# Side-chain preferences of a minibinder at a DUF600 protein surface

The target was a protein of the DUF600 family, possibly represented here by a single domain. The binder was a 69-residue minibinder. Every structure and effect described below was computed, and none was confirmed by experiment.

Target sequence: MSEKPTEMDTIDTMARALTAALPAGWREVSATYRVTAPYAELDASVVNAAGQSEQVDPLPDGLEGQFETLRLQMYQPGRGAWLTASLTITRAGRFSTDFDYEGEPSWSIPVSAEIYATDLAEFPREDEYIPAWLREKARNPR

Starting binder sequence: MEEEIKKEVEEKLDEFEDKEKFIEFLKEKAKNPEEALKIWAYFYEKKKEKGKLKPEERLFNIEEYLKKQ

The site brought together several parts of the target. A strand and loop segment, Y33 to E41, lay beside a helix bearing E64 and E68. A second loop, S108 to S112, led into a helix bearing E114, I115, T118 and E122, with P141 and R142 nearby. The binder approached through helix 3, the following loop and the start of helix 4. Each mutant was made from the running best, initially the starting design, and compared with it. Residues below belong to the binder unless assigned to the target.

## Helix 3 and the adjoining loop

The first mutant combined E34D, L37F and R58K. In helix 3, E34 had rested on target P110 and S112, and L37 on target Y39, I109, V111 and I115; R58, in the loop, had only grazed the surface. The substitutions left the predicted hold on the target much looser, and no reliable binding mode emerged. Phenylalanine may have been too bulky for so enclosed a position, but the three effects could not be separated.

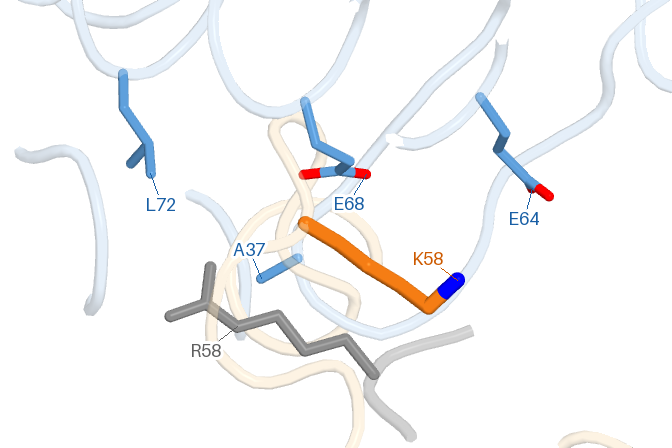
R58K superposed on the earlier pose near target A37, E64, E68 and L72, with the old side chain in gray, the new in orange and target residues in blue. In every panel, a dashed line is a polar contact in that particular model; the description keeps to bonds found in a majority of the models.

The next mutant carried A41R, Y44F and L59K. A41 had lightly touched target P38 and I115, Y44 had packed against target A37, P38 and T118, and L59 had met target Y39, A40 and E64. All told, this variant was predicted to bind far more weakly. Its placement was uncertain, leaving open whether the large arginine, the missing hydroxyl or the charged loop residue was responsible.

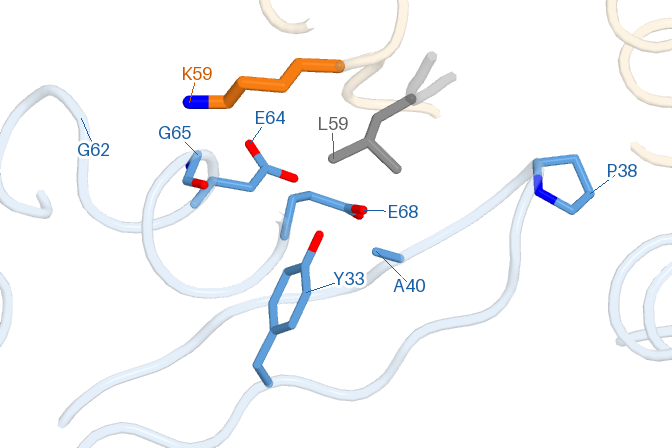
L59K superposed on the earlier pose near target P38, A40, E64 and E68.

L37T replaced only the leucine lying among target Y39, I109, V111 and I115. The variant was predicted to bind better and became the running best. Threonine kept the contacts with target Y39 and V111 and hydrogen-bonded to the backbone of target S112, while E34 gained a backbone hydrogen bond with target P110. The smaller side chain probably let the helix settle against this loop, with its hydroxyl satisfying a polar group that leucine could not.

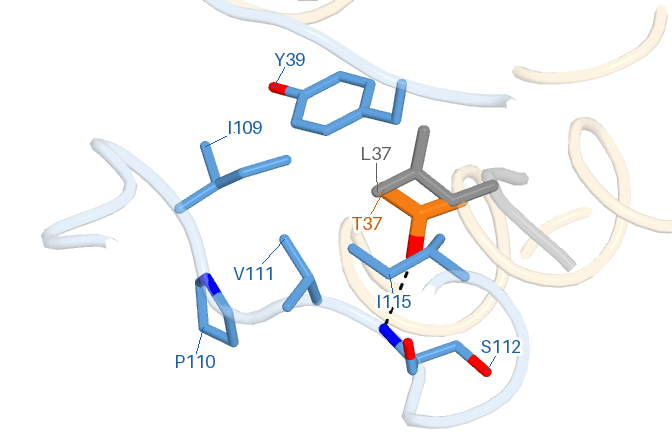
L37T among target Y39, I109, V111, S112 and I115.

## Position 61 and the middle of helix 3

N61H altered a loop residue that had no persistent contact with the target. It left the modelled hold about as it was and was not retained. Histidine packed on target A40 and hydrogen-bonded to its backbone, but I62 lost contact with target I109, so gain and loss may have cancelled.

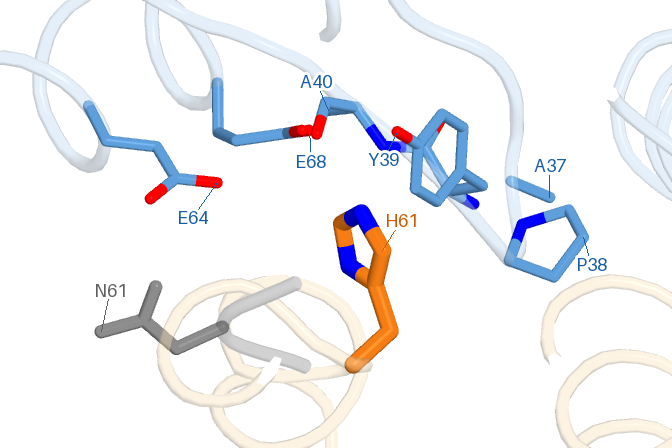
N61H near target Y39, A40 and E64, with the old binder superposed on the new pose.

Y42F removed a hydroxyl from a helix 3 residue that likewise had no lasting partner on the target. Overall, the variant was expected to bind essentially no differently, and the running best stood. Phenylalanine also stayed clear of the target, suggesting that this position lay outside the interface.

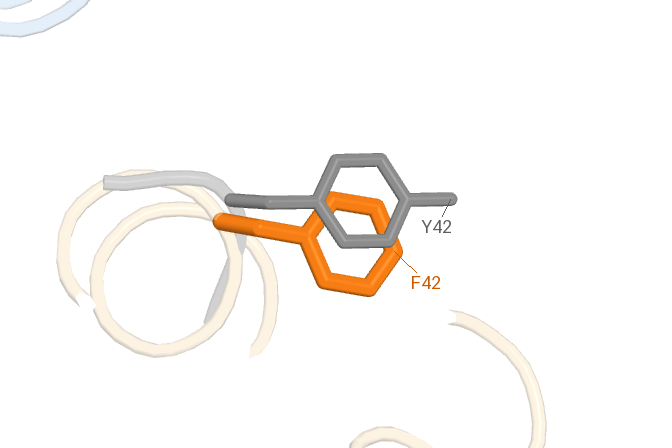
Y42F, with no target residue close enough to be drawn.

A41I, Y44V and E45T were introduced together in helix 3. A41 had touched target P38, Y44 had covered target A37, P38 and T118 while hydrogen-bonding to target E122, and E45 had hydrogen-bonded to target T118. The variant was predicted to bind worse. Isoleucine reached target Y39, E114 and I115, but valine retained only target P38 and threonine had no steady partner. E34 also lost much of its contact. The added hydrophobic packing apparently did not repay these losses.

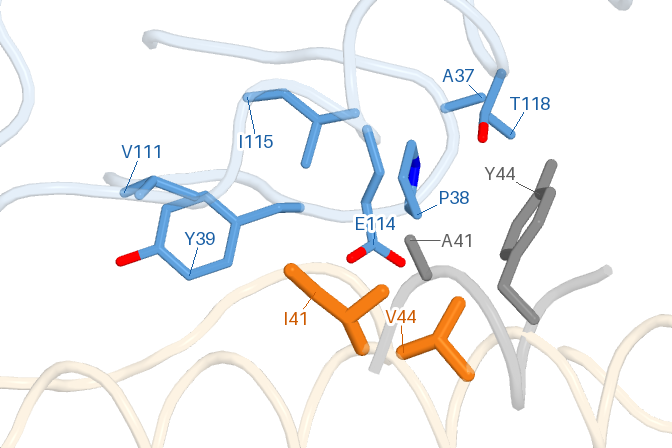
A41I and Y44V near target P38, Y39, E114, I115 and T118.

Y44K changed that tyrosine alone, which had spanned target A37, P38, T118 and E122. The predicted hold became much looser, with no dependable pose. Although lysine might in principle pair with target E122, a flexible chain probably could not replace a broad ring that both covered the surface and positioned a hydroxyl.

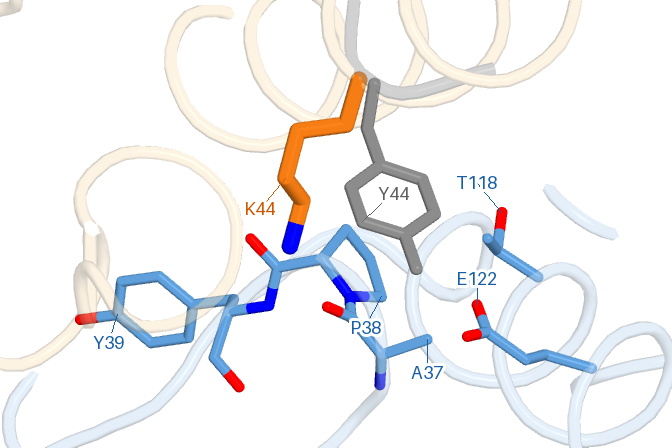
Y44K superposed on the earlier pose near target A37, P38, T118 and E122.

A41E placed an acid where alanine had sat against target P38. On the whole, the variant was computed to bind far more weakly, and it could not be placed with confidence. The position probably had limited room, in keeping with the arginine and isoleucine mutants, and nearby target E114 may also have repelled the carboxylate.

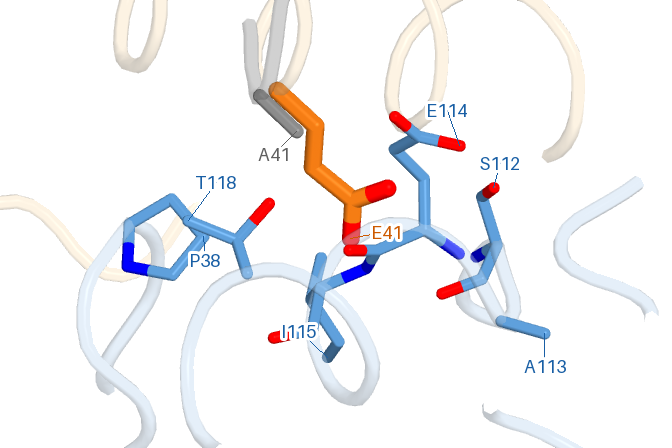
A41E superposed on the earlier pose near target P38, E114, I115 and T118.

## The loop and its flanking helices

E34Q, L59K and N61H were next applied to the L37T design. E34 had lain along target P110, V111 and S112, L59 had touched only target E64, and N61 had been free of steady contacts. The variant was predicted to bind far better and became the running best.

Glutamine hydrogen-bonded to the backbone of target V111. K59 formed a salt bridge with target E68, hydrogen-bonded to the backbone of target T36 and A37, and packed on target V35 and P38. H61 hydrogen-bonded to target E64, and F60 gained a backbone bond with target P38, although W40 lost its bond to that residue. Lysine seemed well suited to an acid flanked by backbone carbonyls, but its share of the gain was not isolated. N61H had been neutral alone, and the earlier result with L59K now appeared to reflect its companions or its background.

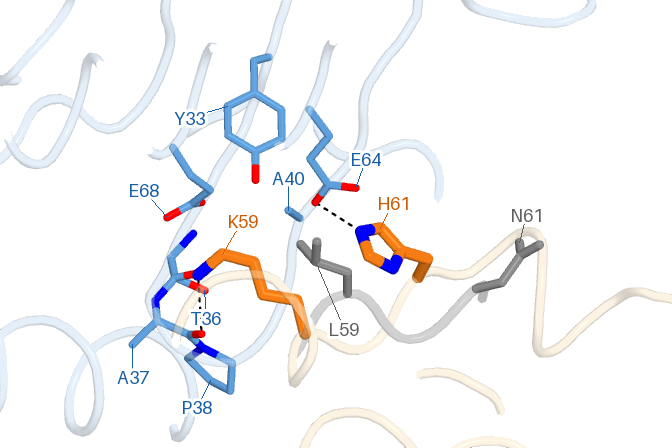
L59K and N61H near target T36, A37, A40, E64 and E68.

Y44N, E56K and E63F followed. Y44 had retained its packing and its bond to target E122, E56 in the loop had touched target E68, and E63 in helix 4 had skimmed target L42. The substitutions left the predicted hold much looser, without a credible pose. Loss of the tyrosine was a plausible cause, given Y44K, though the other two changes may have contributed.

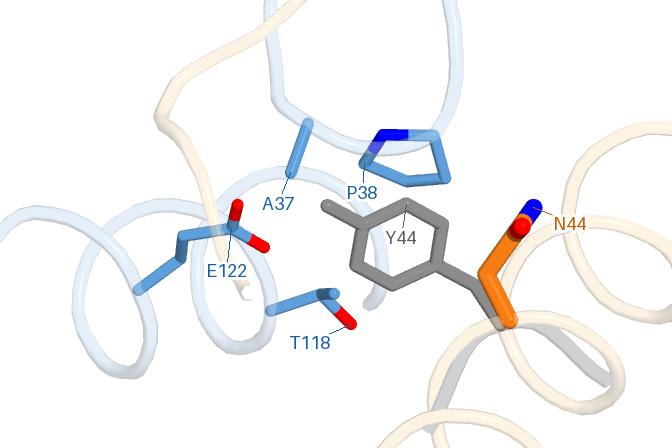
Y44N superposed on the earlier pose near target A37, P38, T118 and E122.

I62V shortened the residue at the start of helix 4 that packed on target Y39, E41 and I109. All told, the variant was predicted to bind more weakly. Valine kept all three partners, and only minor rearrangements occurred around T37 and K59, so the contacts did not explain the decline.

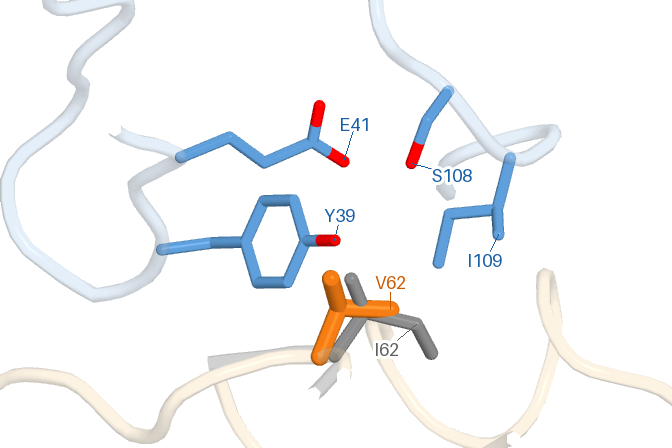
I62V beside target Y39, E41, S108 and I109.

Another mutant joined K38R, W40Y and I62P. In helix 3, K38 had rested on target S112 and W40 on target P38, while I62 had the three partners just described. This variant was expected to bind better, and all three substitutions were carried forward. Arginine extended to target R142 and hydrogen-bonded to the backbone of target P141, tyrosine only brushed target P38, and proline preserved the contacts of isoleucine. Q34 exchanged its bond to target V111 for a backbone bond with target P110. The reach of arginine may have helped, as may the rigidity of proline at the start of a helix, but neither was tested alone.

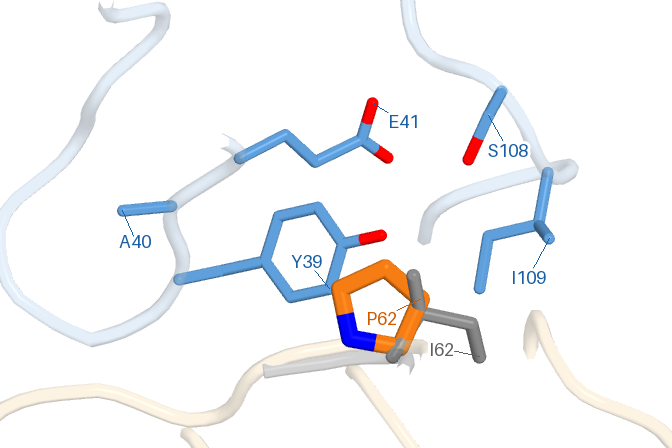
I62P beside target Y39, E41, S108 and I109.

## Position 34 and the loop side chains

Q34S shortened the glutamine that packed along target P110, V111 and S112. It left the modelled hold much looser. Serine kept the backbone bond with target P110 and traded packing on target S112 for a hydrogen bond to its backbone. A longer side chain may have covered this loop better, although so modest a change in contacts hardly accounted for the size of the effect.

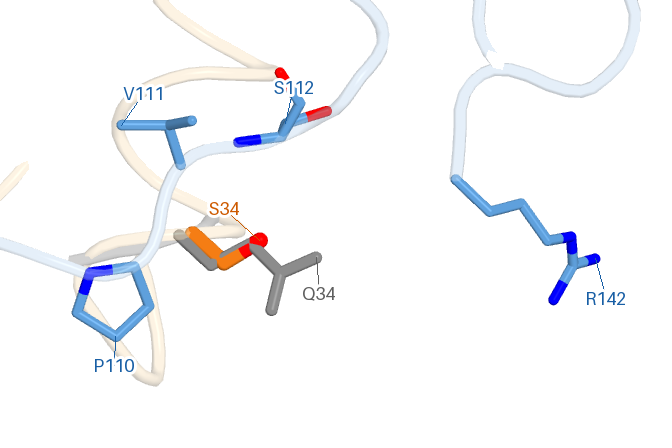
Q34S near target P110, V111, S112 and R142.

Q34E, R38K and K59L restored three starting residues. Q34 had lined the target loop at P110, R38 had reached target P141 and R142, and K59 had linked target T36, A37 and E68. Taken together, the reversions were predicted to weaken binding greatly. Glutamate gained a salt bridge with target R142, but K38 touched only target S112, L59 kept only packing on target E68, and F60 lost its backbone bonds with target P38 and A40. One new ion pair apparently could not replace that network.

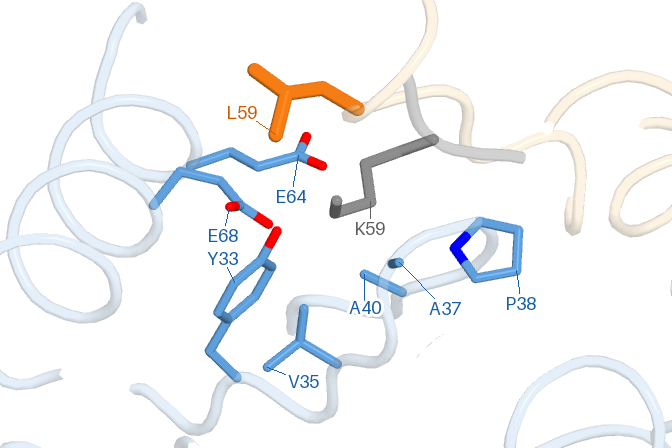
K59L near target V35, A37, A40 and E68.

K59E reversed the charge of the residue that paired with target E68 and bonded to the backbone of target T36 and A37. The variant was predicted to bind far worse, and no convincing pose was found. Glutamate could not donate those hydrogen bonds and would have faced another acid, which supported the inference that this site favored a cationic donor.

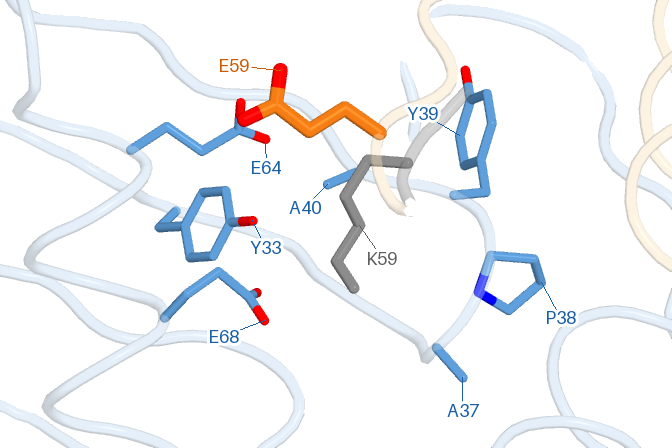
K59E superposed on the earlier pose near target A37, E64 and E68.

Q34A, R58K and H61Q were then combined. Q34 had covered target P110 to S112, R58 had made only glancing contacts, and H61 had packed on target A40 and hydrogen-bonded to target E64. The predicted hold was much looser and the pose unresolved. Truncation at position 34 was a reasonable suspect after Q34S, but the other substitutions could not be excluded.

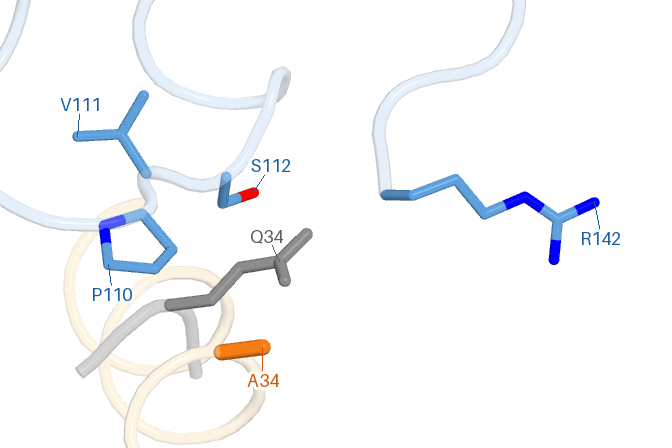
Q34A superposed on the earlier pose near target P110, V111, S112 and R142.

F60Y added a hydroxyl to the loop residue that packed on target Y39 and made backbone bonds with target P38 and A40. All told, the variant was computed to bind far more weakly. The binder shifted, bringing tyrosine against target Y75 and P77 and breaking the bonds from Q34 to target P110 and from E45 to target T118. The original arrangement may have had no room or partner for the hydroxyl.

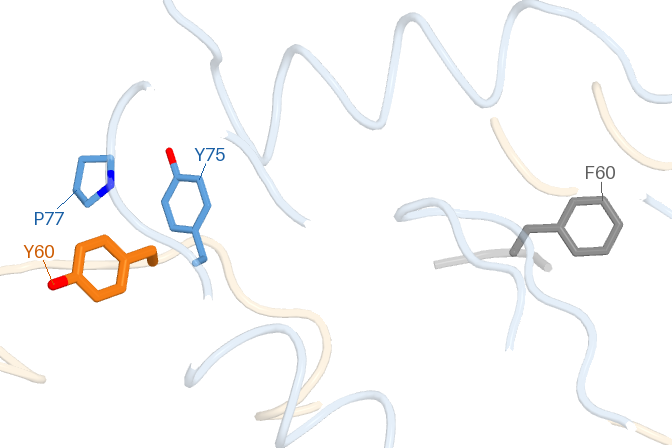
F60Y near target Y75 and P77, with the old binder superposed on the new pose.

## The interface as a whole

The best design overall carried E34Q, L37T, K38R, W40Y, L59K, N61H and I62P. It had a confidently modelled interface and was predicted to bind far better than the starting design.

Final binder sequence: MEEEIKKEVEEKLDEFEDKEKFIEFLKEKAKNPQEATRIYAYFYEKKKEKGKLKPEERKFHPEEYLKKQ

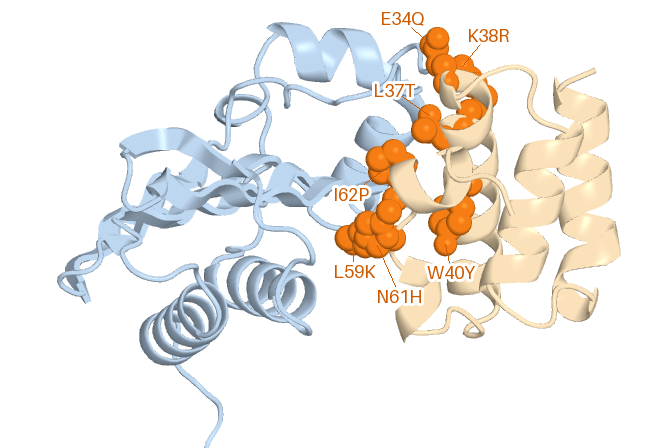
The final complex, with the target in pale blue, the binder in pale orange and side chains that differ from the start as orange spheres.

Along helix 3, the predictions favored a long polar side chain such as glutamine at 34, covering target P110 to S112, and threonine at 37, bonding to the backbone of target S112. They favored a small residue at 41 and tyrosine at 44, bridging target P38 and E122. E45 and K48 completed this face at target T118 and E122. Arginine at 38 was supported only in combination, and position 42 tolerated the loss of its hydroxyl.

In the loop, the predictions favored lysine at 59, facing target E68 and the adjacent backbone, and phenylalanine at 60, whose main chain paired with target P38 and A40. Histidine at 61 and proline at 62 fitted beside them, though neither showed a benefit in isolation. The changes to avoid, on these predictions, were an acid at 41 or 59, a short side chain at 34, loss of the tyrosine at 44, a hydroxyl on the ring at 60 and valine at 62.